# Swapping side chains on an antibody against the ribonuclease P protein

The binder covered a mixed surface on the protein component of bacterial ribonuclease P: one side of a helix, the exposed face of a β-sheet, and an arginine-bearing loop. The binder was an antibody Fv, with a heavy chain (HC) and a light chain (LC).

Target: MGLSPAKERFCFPKRLVIKKSREFNLVFRQGKRFGGCGFSLVFLENGYGFSRIGISVNRRIKGAVRRNRIKRIIRESFRLNRKIYPQCADLVFVVWPDFDLRSPAEITAAVAKINGFDPAEK

Starting design: VH: EVQLVESGGGLVQPGGSLRLSCAASGFTFSDYAMHWVRQAPGKGLEWVASIVVSSSYTYYADSVKGRFTISADTSKNTAYLQMNSLRAEDTAVYYCARSDFLDGSQSMDYWGQGTLVTVSS VL: DIQMTQSPSSLSASVGDRVTITCRASQSIYYWLAWYQQKPGKAPKLLIYSASDLQSGVPSRFSGSRSGTDFTLTISSLQPEDFATYYCQQDFGNTWTFGQGTKVEIK

Backbone model:
Amino acid sequence: MGLSPAKERFCFPKRLVIKKSREFNLVFRQGKRFGGCGFSLVFLENGYGFSRIGISVNRRIKGAVRRNRIKRIIRESFRLNRKIYPQCADLVFVVWPDFDLRSPAEITAAVAKINGFDPAEK
Amino acid sequence: EVQLVESGGGLVQPGGSLRLSCAASGFTFSDYAMHWVRQAPGKGLEWVASIVVSSSYTYYADSVKGRFTISADTSKNTAYLQMNSLRAEDTAVYYCARSDFLDGSQSMDYWGQGTLVTVSS
Amino acid sequence: DIQMTQSPSSLSASVGDRVTITCRASQSIYYWLAWYQQKPGKAPKLLIYSASDLQSGVPSRFSGSRSGTDFTLTISSLQPEDFATYYCQQDFGNTWTFGQGTKVEIK
Repeated sequence: MGLSPAKERFCFPKRLVIKKSREFNLVFRQGKRFGGCGFSLVFLENGYGFSRIGISVNRRIKGAVRRNRIKRIIRESFRLNRKIYPQCADLVFVVWPDFDLRSPAEITAAVAKINGFDPAEK
Repeated sequence: EVQLVESGGGLVQPGGSLRLSCAASGFTFSDYAMHWVRQAPGKGLEWVASIVVSSSYTYYADSVKGRFTISADTSKNTAYLQMNSLRAEDTAVYYCARSDFLDGSQSMDYWGQGTLVTVSS
Repeated sequence: DIQMTQSPSSLSASVGDRVTITCRASQSIYYWLAWYQQKPGKAPKLLIYSASDLQSGVPSRFSGSRSGTDFTLTISSLQPEDFATYYCQQDFGNTWTFGQGTKVEIK
């Protein structure tokens, strides 16, 4: 089934956002962990042909407006710049208290600097 | 009420084998990861092996790779540690523990009482 | 494997003292660090997860902090029941390695 090139053809977003607790937990349990300044990215190949993103904002980051803005700019980065994120994977973006990225562009740049997005790594 | 009960410890000669069991109750077993952590007499904690119950993905400390096998049986809510080619340095109390993955943490929020394994001639 | 180096190996303190225990990771583990308390003859008990988040039921005199790869457990006012050995543990990689422990003795 034309796997490596066909993986690119089968990576269509249908539902971009992970919302259910058990889906988050699966990524956290089995996913590989990577990070940047003030955030971590955990991803798990899903085999579905599209990528999804979930966002976990640490509870010590207070304020509904601030928390929702952080979620919004991360989703916008993912939606507009899918190519720099792992393909065909469920991803959880973990936001830590020292997070200081303020726009989708800053998030895209920070994610693009992450090395080692290699799902074949043991 | 969450419970983890280890069993199967005992005395065994070097080169021998032993299987430990961790019977779980009071939570949805398949939603968790299970761990074995050991503690040699008078020493600190050493992680041994882990299993993600729902997927059967396993992880091992270098000190036990090739000798120990962790497994889980969801029909019995039980994790196992099969220990082969045992050495004197494997002598320890073996704890099982679970991770609930709260906020992405894989910390061990509940531990059993431990079971003693003694490897000696 | 990610190594966790804990210091000091032991300490003595009086009731009411501020106690600080440190743990250093051999590589960046971001915030994926837990602290455990173990009393003699008992299983470990989770105190802190994600470097600084207090487990439910743990007294507020316990706190955790991070500076780079250095992590600190603080007991703000030591109580008699805090006599125990404390362990850090990373949960960043596919391994769950522990520090070697710090024994806290009350004078």

All structures and binding outcomes here were computed, and none was measured. Numbering runs sequentially along each chain. Antibody residues carry HC or LC, and unprefixed residues belong to the target. Each trial was compared with the parent, the best design up to that point.

## Trial 1: HC Q106T

With HC Q106T, predicted binding went down. The glutamine, in CDR-H3, had rested against R33 on the sheet. Threonine is shorter and branched, so it may have lacked the reach, but the variant could not be placed reliably on the target. The parent was kept.

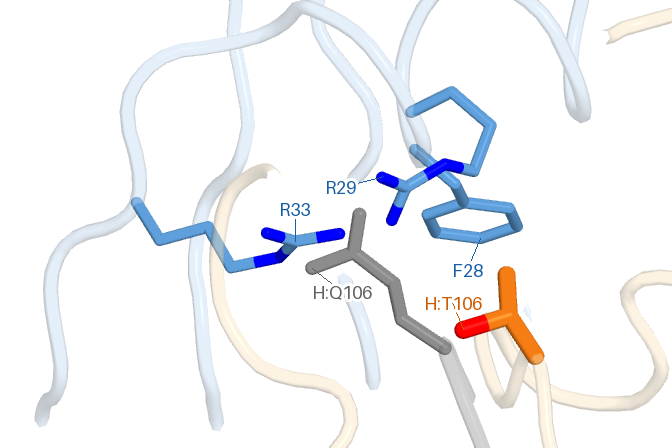
HC Q106T beside target F28, R29 and R33, with the old side chain gray, the new one orange and target residues blue. Throughout, dashed lines are the polar contacts of just the one model drawn; the discussion ignores those that don't recur across predictions.

## Trial 2: LC Y30I and LC F92L

LC Y30I with LC F92L was expected to lower affinity. In CDR-L1, the tyrosine had lain on G35 and hydrogen-bonded to its backbone, while the CDR-L3 phenylalanine had leaned on R33. Both rings became aliphatic groups incapable of hydrogen bonding. No dependable complex emerged, and neither swap could be blamed alone.

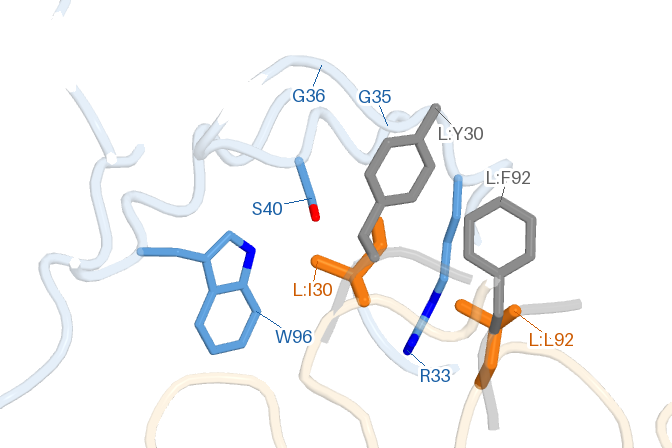
LC Y30I and LC F92L with target R33, G35, G36, S40 and W96.

## Trial 3: HC S54G and LC D53E

In a word, the prediction for HC S54G with LC D53E was worse. The CDR-H2 serine had only grazed L26, whereas the CDR-L2 aspartate had hydrogen-bonded to N58. Glutamate might have overshot that partner, or glycine might have loosened its loop. The variant's placement was too uncertain to tell.

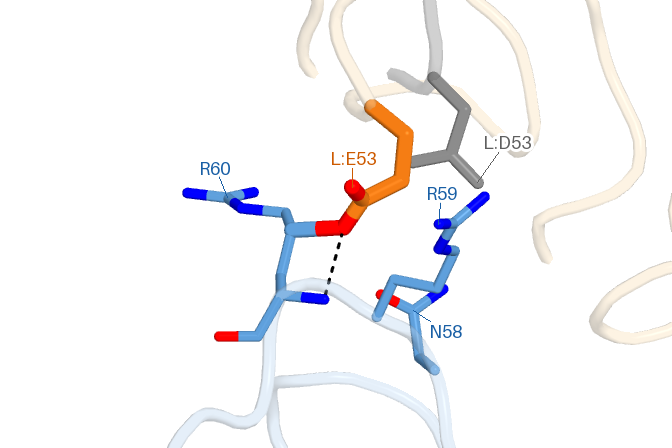
LC D53E near target N58, R59 and R60.

## Trial 4: HC G104Y

Modelled binding fell with HC G104Y. This CDR-H3 glycine had sat just within reach of F28 and R33. A large ring could have crowded the site, although no trustworthy structure showed it doing so.

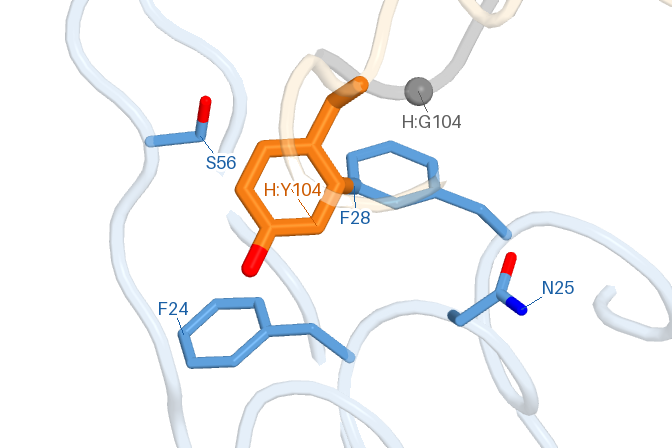
HC G104Y among target F24, N25, F28 and S56.

## Trial 5: LC Y31H

LC Y31H was expected to weaken binding. The CDR-L1 tyrosine had covered W96, P97 and D98 and hydrogen-bonded to D98. Histidine's smaller ring probably could not do both jobs, though its own contacts remained unresolved.

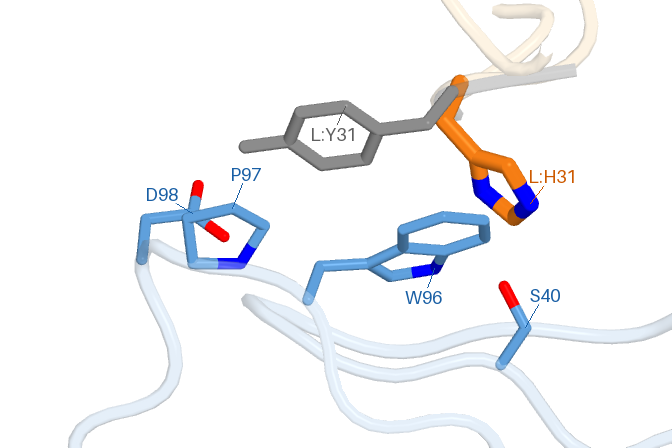
LC Y31H laid onto the parent's pose, with target S40, W96, P97 and D98.

## Trial 6: LC Y49T

The computed verdict on LC Y49T was worse. This framework tyrosine had hydrogen-bonded to R59 in the target's loop. Threonine also carries a hydroxyl, but much closer to the backbone, so it likely fell short. The variant found no convincing orientation on the target.

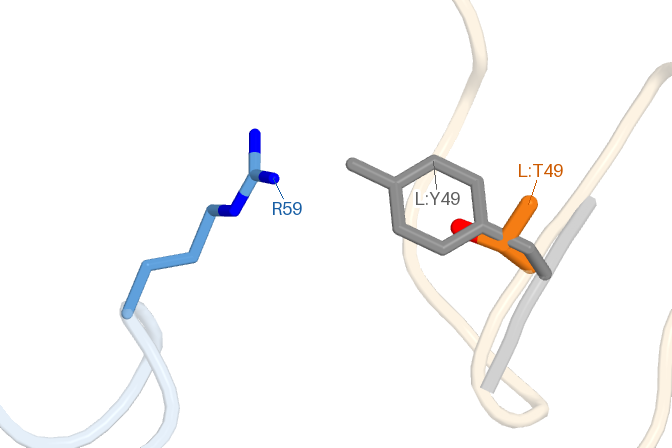
LC Y49T laid onto the parent's pose, with target R59.

## Trial 7: HC Y32E and LC N94Y

Predicted binding dropped with HC Y32E and LC N94Y. The CDR-H1 tyrosine had merely brushed R29, and the CDR-L3 asparagine had had no consistent partner. An acid near an arginine looked reasonable on paper, yet no reliable complex formed in the model. The contacts did not explain the loss.

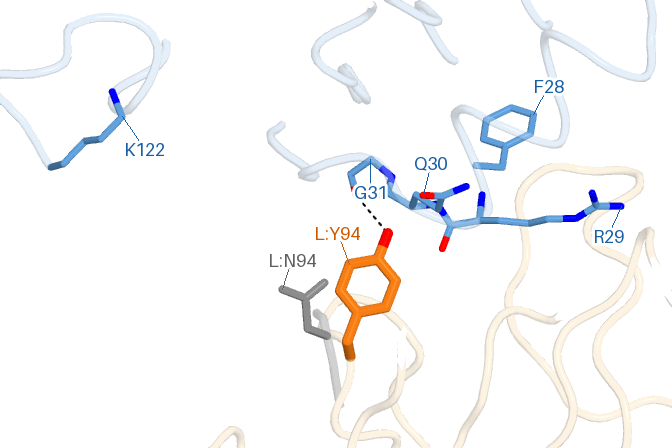
LC N94Y with target F28, R29, Q30, G31 and K122.

## Trial 8: LC D53S

LC D53S was expected to reduce affinity, and its binding mode was uncertain. Serine shortened the side chain that had bonded to N58 and removed a negative charge beside R59 and R60. Since the earlier glutamate variant had kept the charge and also lost, length may have mattered too, though that trial included a second swap.

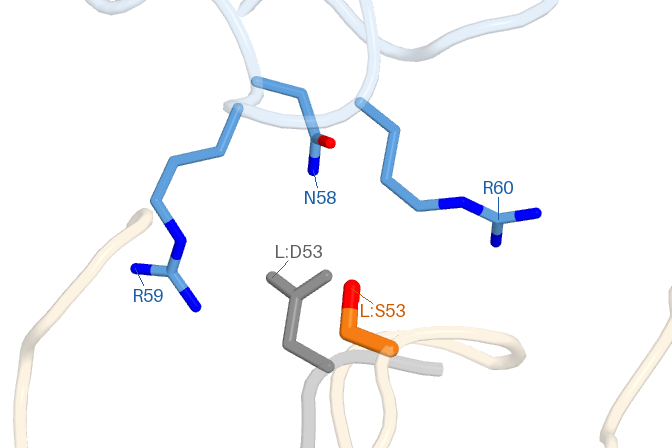
LC D53S near target N58, R59 and R60.

## Trial 9: LC S50D

Summed up, LC S50D was worse in the prediction. The CDR-L2 serine had lightly touched W96. A carboxylate is costly to shield from water beside an aromatic ring, which was a plausible cause, but there was no credible structure to check.

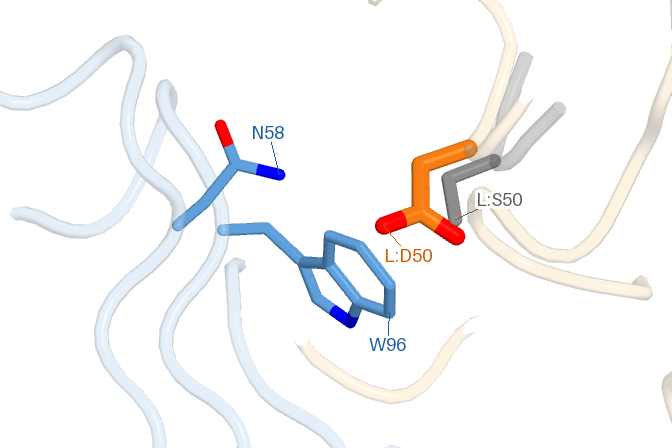
LC S50D with target N58 and W96.

## Trial 10: HC G104S

With HC G104S, computed binding declined, and the complex was again poorly defined. Even a small side chain near F28 and R33 had now fared badly, as tyrosine had. CDR-H3 perhaps needed glycine's lack of bulk or its backbone freedom. The starting design remained the parent.

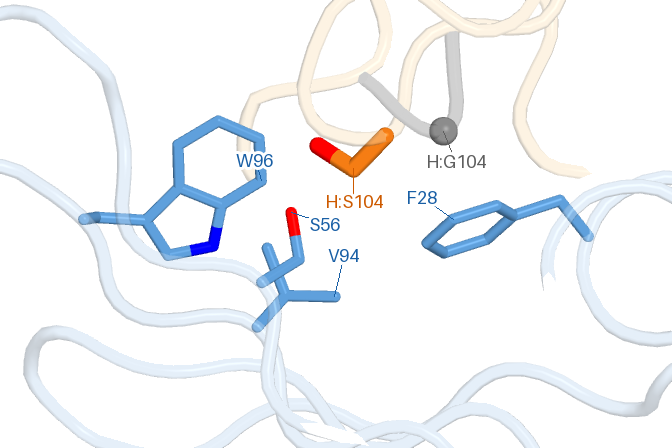
HC G104S among target F28, S56, V94 and W96.

## Trial 11: HC F101Y

HC F101Y was expected to raise affinity. The CDR-H3 phenylalanine had lain along the helix against N25, F28 and R29, while tyrosine packed only against N25. A hydroxyl might suit this partly polar surface, but no new hydrogen bond appeared at this position, so the contacts left the gain unexplained. This variant became the parent.

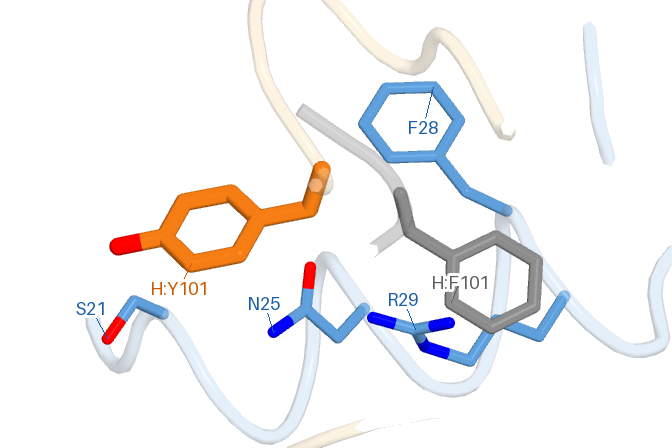
HC F101Y beside target S21, N25, F28 and R29.

## Trial 12: LC Y30N and LC S52A

The prediction for LC Y30N with LC S52A was much better. In this parent, the tyrosine had simply rested on G35. Asparagine kept that contact and added hydrogen bonds to the G36 backbone, S40 and W96. A compact amide, able to both donate and accept, seemed well matched to these polar groups on the sheet.

In CDR-L2, the serine had packed against R60, which alanine only skimmed. Around it, LC D53 gained a salt bridge to R60, the LC S50 backbone bonded to R60, and HC D103 paired with R59. Lost were the packing of LC Y31 on P97 and a backbone bond from LC L54 to R59. Neither swap was tested alone, so the credit belonged to the pair, and both were carried forward.

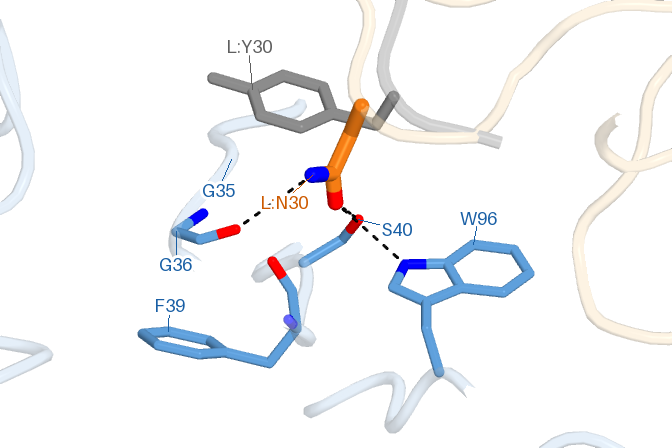
LC Y30N with target G35, G36, F39, S40 and W96.

## Trial 13: LC W32Y

Predicted binding fell sharply with LC W32Y. The CDR-L1 tryptophan had spanned R33, S40, V94 and W96 and hydrogen-bonded to S40. Tyrosine lost both the V94 contact and that bond, and the salt bridge from HC D103 to R59 also disappeared. The broad indole apparently filled this patch in a way a single ring could not. The parent stayed.

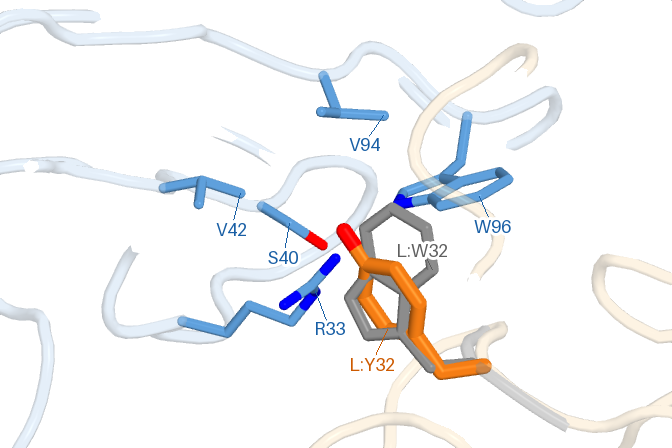
LC W32Y against target R33, S40, V42, V94 and W96.

## Trial 14: HC Q106T and LC D91G

HC Q106T with LC D91G was expected to lower affinity greatly. By now the glutamine lay against R29 and hydrogen-bonded to it and to the F28 backbone. Threonine managed only a light touch on R33, as did LC position 91 in CDR-L3 before and after its swap.

HC S50 and HC Y59 gained contacts with R29, and HC L102 with S21, but the bonds from the HC G104 backbone to R33 and from LC W32 to S40 vanished. Losing the glutamine probably contributed, given trial 1, although the share due to LC D91G was unknown.

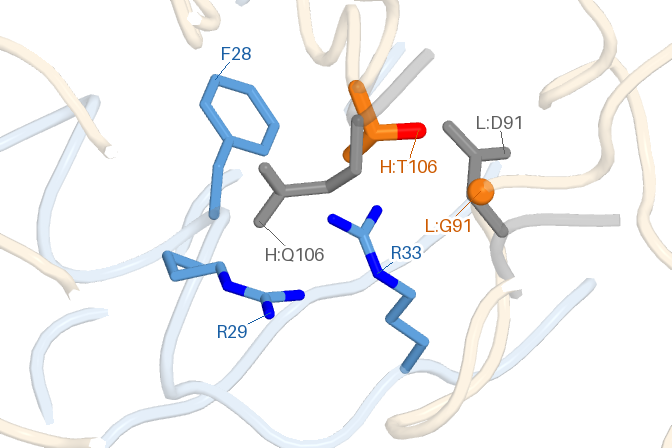
HC Q106T and LC D91G with target F28, R29 and R33.

## What the target wanted

The best design came from trial 12 and carried HC F101Y, LC Y30N and LC S52A. Its interface was modelled with confidence, and it was predicted to bind far better than the start.

Final design: VH: EVQLVESGGGLVQPGGSLRLSCAASGFTFSDYAMHWVRQAPGKGLEWVASIVVSSSYTYYADSVKGRFTISADTSKNTAYLQMNSLRAEDTAVYYCARSDYLDGSQSMDYWGQGTLVTVSS VL: DIQMTQSPSSLSASVGDRVTITCRASQSINYWLAWYQQKPGKAPKLLIYSAADLQSGVPSRFSGSRSGTDFTLTISSLQPEDFATYYCQQDFGNTWTFGQGTKVEIK

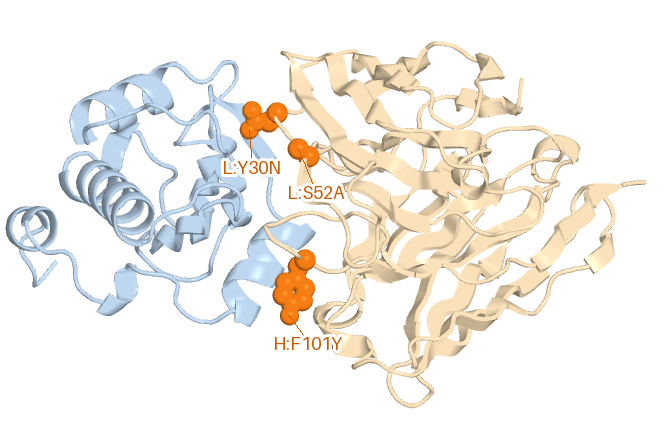
The final complex, target pale blue and binder pale orange, with side chains that differ from the start as orange spheres.

On the helix, around N25, F28 and R29, the predictions favored tyrosine at HC 101, a long amide at HC 106 and glycine at HC 104. On the sheet and beside it, they favored tryptophan at LC 32 over S40, V94 and W96, tyrosine at LC 31 reaching D98, and a compact amide at LC 30, introduced together with alanine at LC 52. The loop from N58 to R60 was served by tyrosine at LC 49 and aspartates at LC 53 and HC 103.

The predictions argued against shrinking the aromatics at LC 31, 32 and 49, shortening HC Q106, or giving HC G104 a side chain. They also discouraged adding acids merely because the target was basic: the useful carboxylates met arginines directly, whereas one placed beside W96 fared worse.